A minibinder against a YkgJ family cysteine cluster protein from Desulfurococcaceae

Target sequence: MMRLAYKLSFVNFGDICSSCLQNCCKRFYSILLPDEEEEFNNVSFPIKTERGVIKCIGAYNGKQCPFLDENGRCTIYENRPLDCRLWPVMIYIDFKTRERIIYLDLECPAVRSGKIPVSIVKRIVEALKNLELSDEWLEKYTLAPWPNNLVEIGRFKK

Starting binder sequence: SLLEELRDLIETIEFSPSLLIRAIRMREALRRARGISEKERRQREKNIKTFFEIIAIWFRQLAQDFEDFIEKVKRQ

Here is the predicted structure of the unmutated complex.
């Protein structure tokens, strides 16, 4: 049985992120898919949204992600949740049109410096168009706190 | 194969102009936007400027990728 996250196994930014002064595993948390929740139950925490509770892992309450080692690398890299593989890309749902909207995070230093090639961003966008993400999960994902530093890079309807 | 690499490069080249079109449309939409705070407007202007800068970097990298591909073909 294959988790949806493994469809993005081609995403590998470990060397870029381990040398990044703004390591996201020190700053952000990721939202778990339903098929990921059991595996991470002992380290996850709830975040309330208007559409329900989401389970998350990562940096929270002033503490870094529990899987971040002293060298800036993820100890579970090959088993990362989907959301950890997407960054600096995100996918939300428009509640009115039901379209999926794909965003790029402009505050990512690797994006700003060109260390993340556009070809990988394109591959992530195409993979997201083919994933079977439920509307219910995307509604909760969309309602989690958003940074104001995102730009739309794709839009499609399922 | 070389043809598969070329096809992927072409698809990547086609993806990149769509980003520029989006950036231009975002700027036009911001110019027409009403009811947003000065702080929000300045943040969105900064985002759009940054987006243009990233797109420019990516276009330069694609040009280099194309040159690298040609050199690879020449060496066979």
């Amino acid at each position: 049985m294959m988790r949806l996250a493994y469809k993005l196994s081609f995403v590998n930014f470990g060397d870029i992120c381990s040398s990044c002064l703004q390591n996201c595993c020190k700053r952000f948390y990721s939202i778990l898919l339903p098929d990921e929740e059991e595996e991470f139950n002992n380290v996850s925490f709830p975040i309330k949204t208007e559409r329900g509770v989401i389970k998350c892992i990562g940096a929270y309450n002033g503490k870094q992600c529990p899987f971040l080692d002293e060298n800036g690398r993820c100890t579970i890299y090959e088993n990362r949740p989907l959301d950890c593989r997407l960054w600096p890309v995100m996918i939300y749902i428009d509640f009115k049109t039901r379209e999926r909207i794909i965003y790029l995070d402009l505050e990512c230093p690797a994006v700003r410096s060109g260390k993340i090639p556009v070809s990988i961003v394109k591959r992530i966008v195409e993979a997201l168009k083919n994933l079977e993400l439920s509307d219910e999960w995307l509604e909760k994902y969309t309602l989690a706190p958003w940074p104001n530093n995102l730009v739309e890079i794709g839009r499609f309807k399922k | 194969s070389l043809l598969e690499e070329l096809r992927d490069l072409i698809e990547t080249i086609e993806f990149s102009p769509s980003l520029l079109i989006r950036a231009i449309r975002m700027r036009e939409a911001l110019r027409r936007a009403r009811g947003i705070s000065e702080k929000e407007r300045r943040q969105r202007e900064k985002n759009i400027k940054t987006f243009f800068e990233i797109i420019a970097i990516w276009f330069r990298q694609l040009a280099q990728d194309f040159e690298d591909f040609i050199e690879k073909v020449k060496r066979q």

The site comprised a helical stretch of the target (V111 to V125, broken by a loop around G114), strand residues L104 and L150 to R155, and loop residues L106, N148 and N149. The 76-residue minibinder met it with two helices. Below, residues numbered above 100 belong to the target and all others to the binder. All structures were modeled, and every effect on binding was a prediction drawn from them, not a measurement. The starting binder served as the first working design.

Round 1. Q61E and L62P altered helix 2, where Q61 hydrogen-bonded to the backbone of G114 and L62 lay against V118. Grafting them onto the working design greatly loosened its predicted grip. No reliable binding arrangement emerged. Proline probably disrupted the helix, and glutamate could not donate a hydrogen bond as glutamine could.

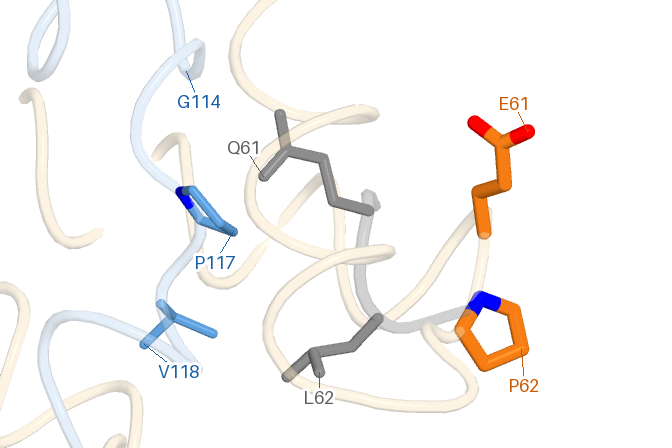
Q61E and L62P, overlaid on the earlier pose near G114, P117 and V118, with old side chains gray, new ones orange and target residues blue. The close-ups each come from a single predicted structure, whose polar contacts are dashed; a bond that most other predictions lack is treated as absent in the text.

Round 2. E11V and R22K changed helix 1. E11 had formed a salt bridge with K122, while R22 paired with E152 and rested on I153 and G154. In this variant, predicted recognition of the target was poorer. K22 kept its salt bridge but lost G154, V11 offered K122 only packing, and T12 lost contact with K122. The weakened hold around that lysine may have contributed.

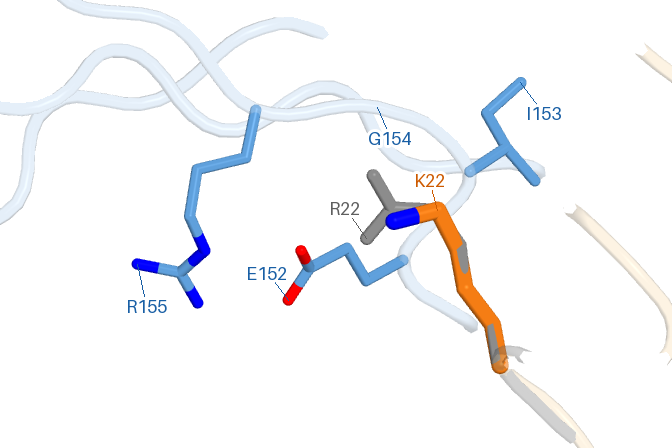
R22K beside target residues E152, I153, G154 and R155.

Round 3. N47R, T50F and I57Y all fell in helix 2. N47 had touched L106 and N149 and hydrogen-bonded to the N148 backbone, T50 lay on L106, and I57 grazed R112 and G114. With these replacements in place, the binder was predicted to bind far more loosely. Its position on the target became uncertain. Each new side chain was larger, so crowding was a plausible cause.

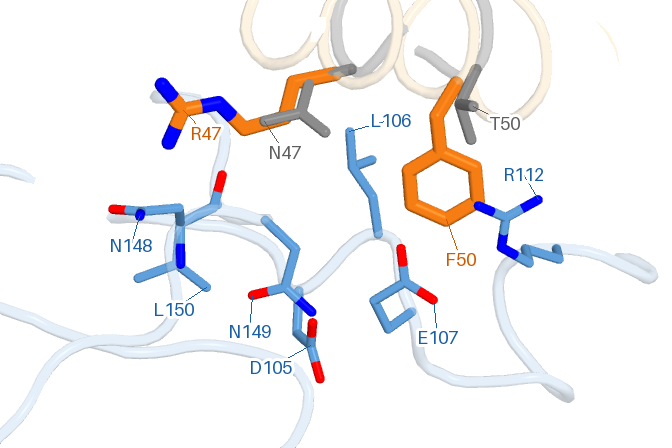
N47R and T50F, overlaid on the earlier pose near L106, R112, N148 and N149.

Round 4. D8W replaced a helix 1 residue that brushed K122. In helix 2, Q43L replaced one without a steady contact, and L62M one resting on V118. Through these changes, the computed affinity fell. W8 reached R123, L43 skimmed N149, M62 stayed on V118 and R22 added packing on E152, but T12 lost K122. The contacts gave no clear explanation for the decline.

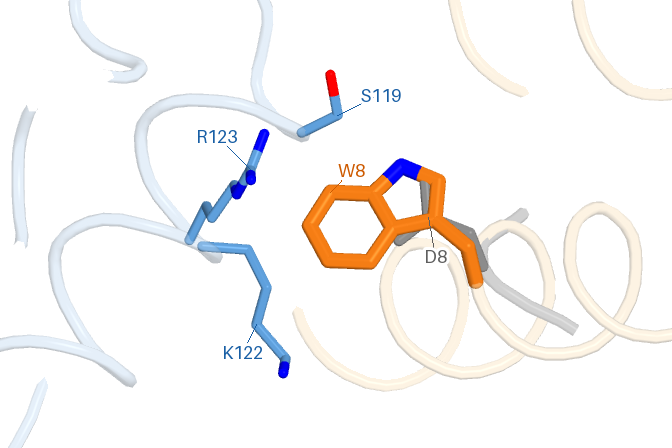
D8W beside target residues S119, K122 and R123.

Round 5. T12V and W58I involved both helices. T12 had touched V118, S119 and K122, while W58 nestled among L104, V118 and V121 and hydrogen-bonded to the I116 backbone. The binder bearing them was expected to engage the target far less tightly. It could not be placed with confidence. Isoleucine lacked both the broad ring and the NH donor of tryptophan, a likely cost in a hydrophobic pocket edged by backbone.

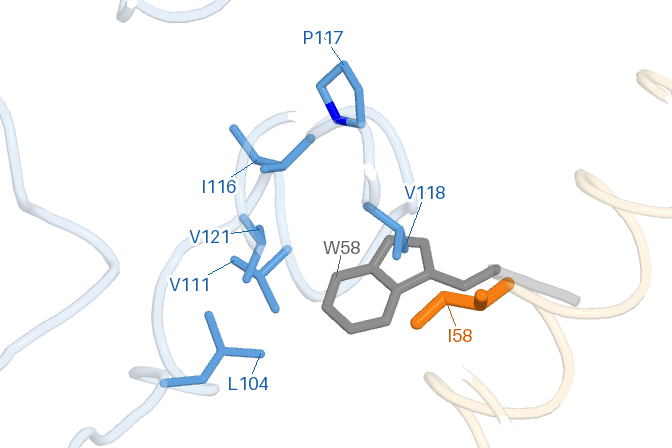
W58I among target residues L104, I116, V118 and V121.

Round 6. L19F, F51R and I57V came together. L19 in helix 1 had rested on I153, F51 in helix 2 covered V151 and I153, and I57 lay at the margin. Introducing them sharply loosened the modeled grip. No dependable complex was obtained. Arginine placed a charge against a nonpolar strand surface, which probably hurt, although the other replacements may have shared responsibility.

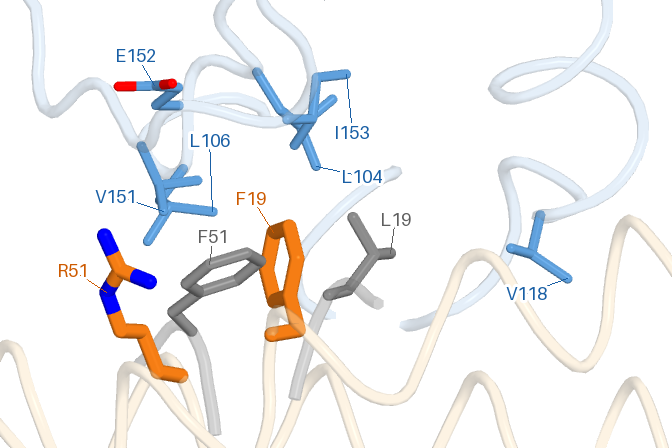
F51R and L19F near target residues L106, V151 and I153.

Round 7. M26Q replaced a helix 1 methionine lying on V151, and I54V shortened a helix 2 residue touching V111 and R112. In this variant, predicted recognition improved, and it became the working design. Q26 lay against E152 and hydrogen-bonded to its backbone, R22 gained a hydrogen bond to the I153 backbone, and V54 kept the contacts of isoleucine. Polar partners for the strand backbone offered a likely explanation, though neither replacement was tested alone.

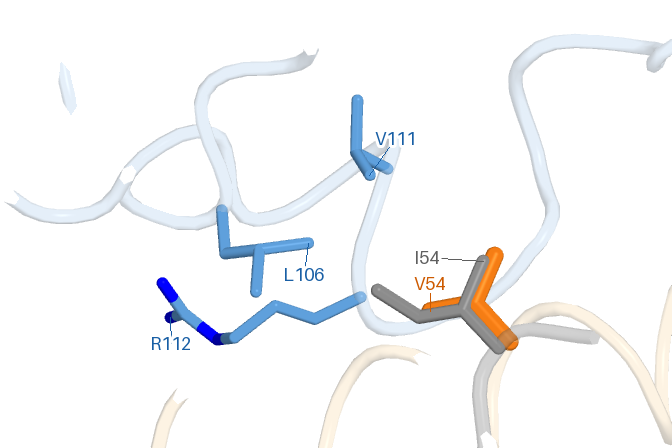
I54V beside target residues L106, V111 and R112.

Round 8. Q26H and Q43D exchanged two glutamines, the first bonded to the E152 backbone and the second, by this stage, to N149. Once they were introduced, the binder was predicted to bind more loosely. Neither H26 nor D43 held a steady contact, and V54 lost R112, although F51 gained L106. The reach and amide group of glutamine apparently suited these polar partners better.

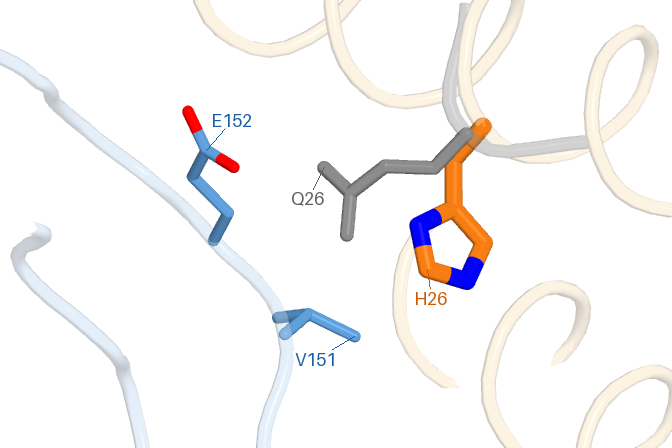
Q26H beside target residues V151 and E152.

Round 9. E11H and T12K were combined with V54I, which restored the original isoleucine against V111 and R112. E11 had paired with K122 while lying near the like-charged E126, and T12 touched V118, S119 and K122. With these modifications, the computed affinity fell. H11 only grazed K122, K12 retained just S119, and R22 lost its backbone hydrogen bond. I54 kept the same partners as valine, and I57 gained G114. Putting lysine near the target's K122 may have been unfavorable.

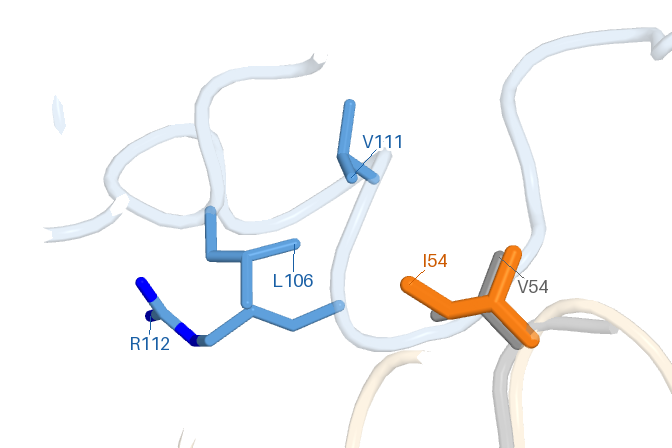
V54I beside target residues L106, V111 and R112.

Round 10. F15V, T50G and Q61L spanned both helices. F15 had covered V118, V121, K122 and V125, T50 touched L106 and R112, and Q61 bonded to the G114 backbone. The binder bearing them was predicted to engage the target much less tightly than the working design. V15 reached only K122, G50 and L61 scarcely met the target, and T12 lost V118, while I57 gained S113. Lost hydrophobic coverage, a missing hydrogen bond and the poor helix propensity of glycine probably combined.

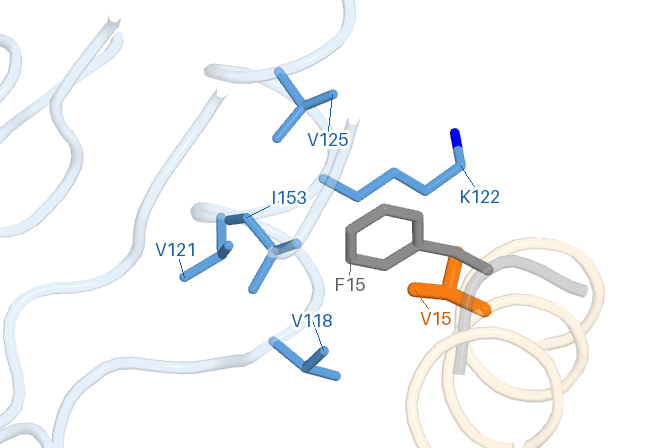
F15V beside target residues V118, V121, K122 and V125.

Round 11. T12D, R22L and F51L were made together. T12 had lain on V118, S119 and K122, R22 made polar and packing contacts from E152 to G154, and F51 covered V151 and I153. Grafting them onto the working design loosened its predicted grip. D12 formed a salt bridge with K122 but left V118, L22 kept only I153, and L51 only V151. The new charge pair apparently could not offset the thinner contact along the strand.

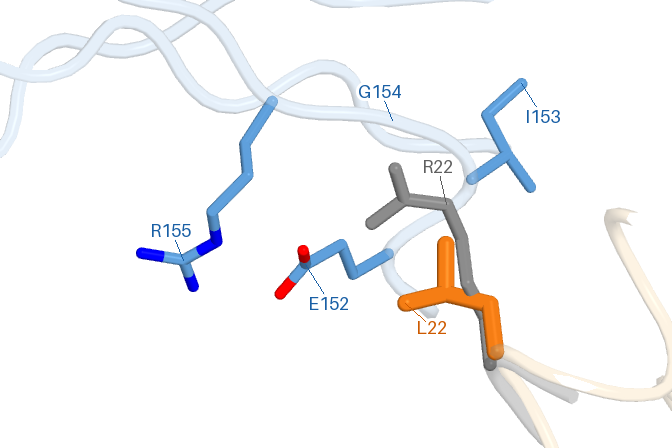
R22L beside target residues E152, I153 and G154.

Round 12. S16N and P17T in helix 1 accompanied E38R in helix 2. S16 had brushed V118, and the other two had no steady target contact. In this variant, computed recognition improved, and it became the working design. N16 settled against V118, while T17 and R38 still made no lasting contact. The added packing may have helped, as might removing a helical proline, but their shares could not be separated.

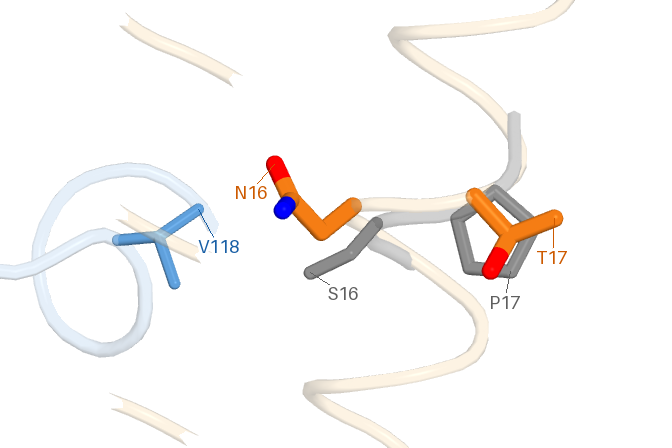
S16N and P17T near target residue V118.

Round 13. R22Q, I48Q and V54A replaced the arginine spanning E152 to G154, a helix 2 isoleucine grazing V151, and the valine on V111 and R112. With these in place, the binder was expected to bind more loosely. Q22 bonded to the E152 backbone, Q48 made no steady contact and A54 lost V111. The binder also shifted: F15 left K122 and V125 for I153, T12 left S119, L19 gained V151 and F51 gained L106. The new packing seemingly did not repay the losses on the target's helices.

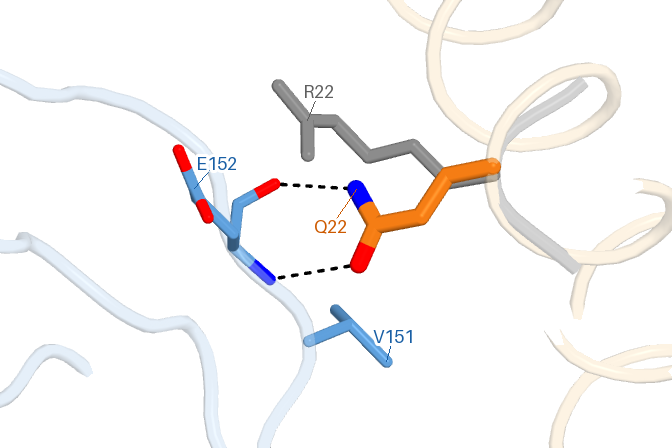
R22Q near target residues V151 and E152, with the old binder overlaid on the new pose.

Round 14. N16R and F51N replaced the asparagine on V118 and the phenylalanine over V151 and I153. Through these changes, the predicted affinity fell steeply. R16 and N51 hydrogen-bonded to the backbones of G114 and L150, respectively, but the binder moved. N51 kept V151 without I153, F15 traded V121 and K122 for I153, and T12 lost S119. New hydrogen bonds appeared to be a poor substitute for the original hydrophobic fit.

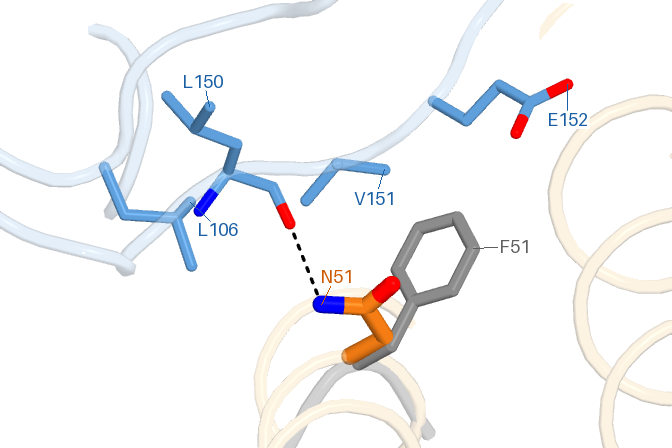
F51N near target residues L106, L150 and V151, with the old binder overlaid on the new pose.

Round 15. T12E, F51Y and W58M altered a threonine now touching only S119, the phenylalanine on the strand, and the tryptophan among L104, V118 and V121. The binder bearing them was predicted to engage the target far less tightly. No trustworthy placement was found. Methionine could supply neither the ring of W58 nor its hydrogen bond to I116, and the tyrosine hydroxyl may have been unwelcome against V151 and I153.

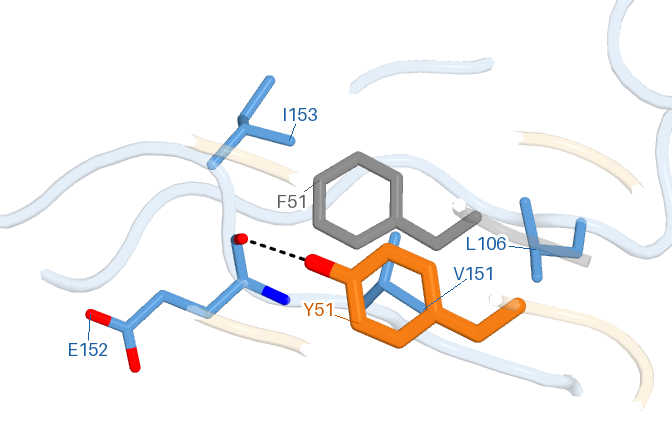
F51Y beside target residues L106, V151 and I153.

Round 16. E11H, R22N and I48L were combined. E11 by now only skimmed K122 and I48 grazed V151, whereas R22 held its salt bridge, backbone hydrogen bond and packing. Grafting them onto the working design left its predicted grip about unchanged, and they were not carried forward. H11 and L48 remained marginal, and N22 only brushed E152, I153 and G154. The contacts did not explain this tolerance, which suggested that R22 was dispensable in some combinations.

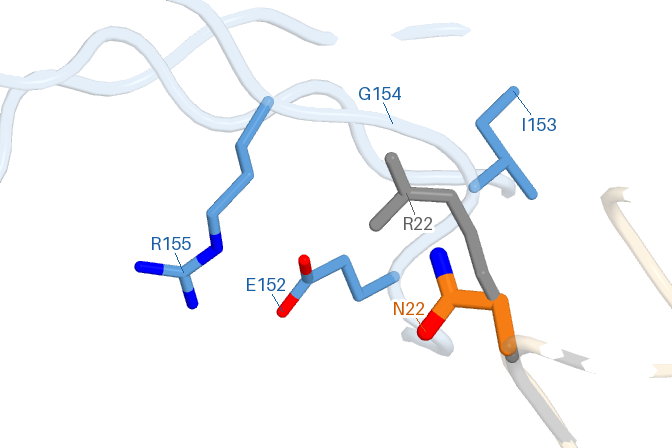
R22N beside target residues E152, I153 and G154.

Round 17. L19V and R22Q shortened two helix 1 residues that shared I153, with R22 also engaging E152 and G154. In this variant, predicted recognition was poorer than in the working design. V19 stayed on I153, but Q22 hardly reached the strand. Although I57 gained G114, T12 lost S119, N16 lost V118 and W58 lost its hydrogen bond to I116. These more distant losses may have mattered more than the arginine itself.

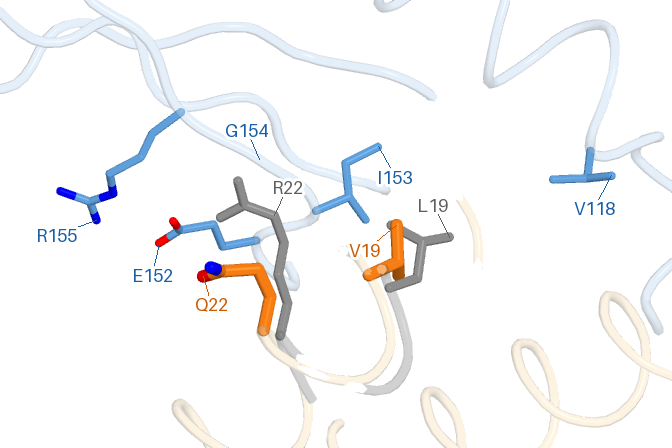
R22Q and L19V near target residues V118, E152, I153 and G154.

The best design came from round 12 and carried S16N, P17T, M26Q, E38R and I54V. It was predicted to bind far better than the starting binder, with a confidently modeled interface.

Final binder sequence: SLLEELRDLIETIEFNTSLLIRAIRQREALRRARGISRKERRQREKNIKTFFEVIAIWFRQLAQDFEDFIEKVKRQ

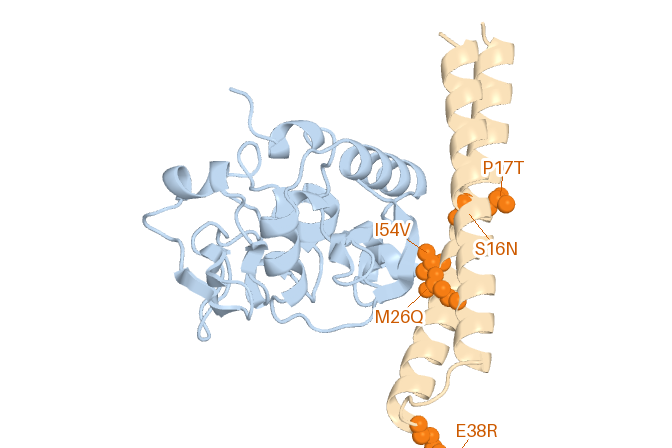
The final complex, with the target pale blue, the binder pale orange and side chains differing from the start as orange spheres.

The predictions favored a hydrophobic center built on three aromatic residues: F15 over V118, V121 and V125, F51 over V151 and I153, and W58 among L104, V118 and V121, with its hydrogen bond to I116. Every variant replacing one of them fared worse, although always alongside other changes. Aliphatic side chains completed the packing, with L19 on I153, L62 on V118, and valine or isoleucine at 54 against V111 and R112.

Around this center, the predictions favored neutral polar residues: Q26 and Q61 for the backbones of E152 and G114, Q43 and N47 at N149, N16 on V118, and compact threonines at 12 and 50. R22 complemented E152 and the neighboring backbone, though one asparagine variant did about as well. They disfavored combinations that shrank the aromatic residues, put polar or charged groups at 51, added bulk at 47 and 50, or introduced proline or glycine into helix 2.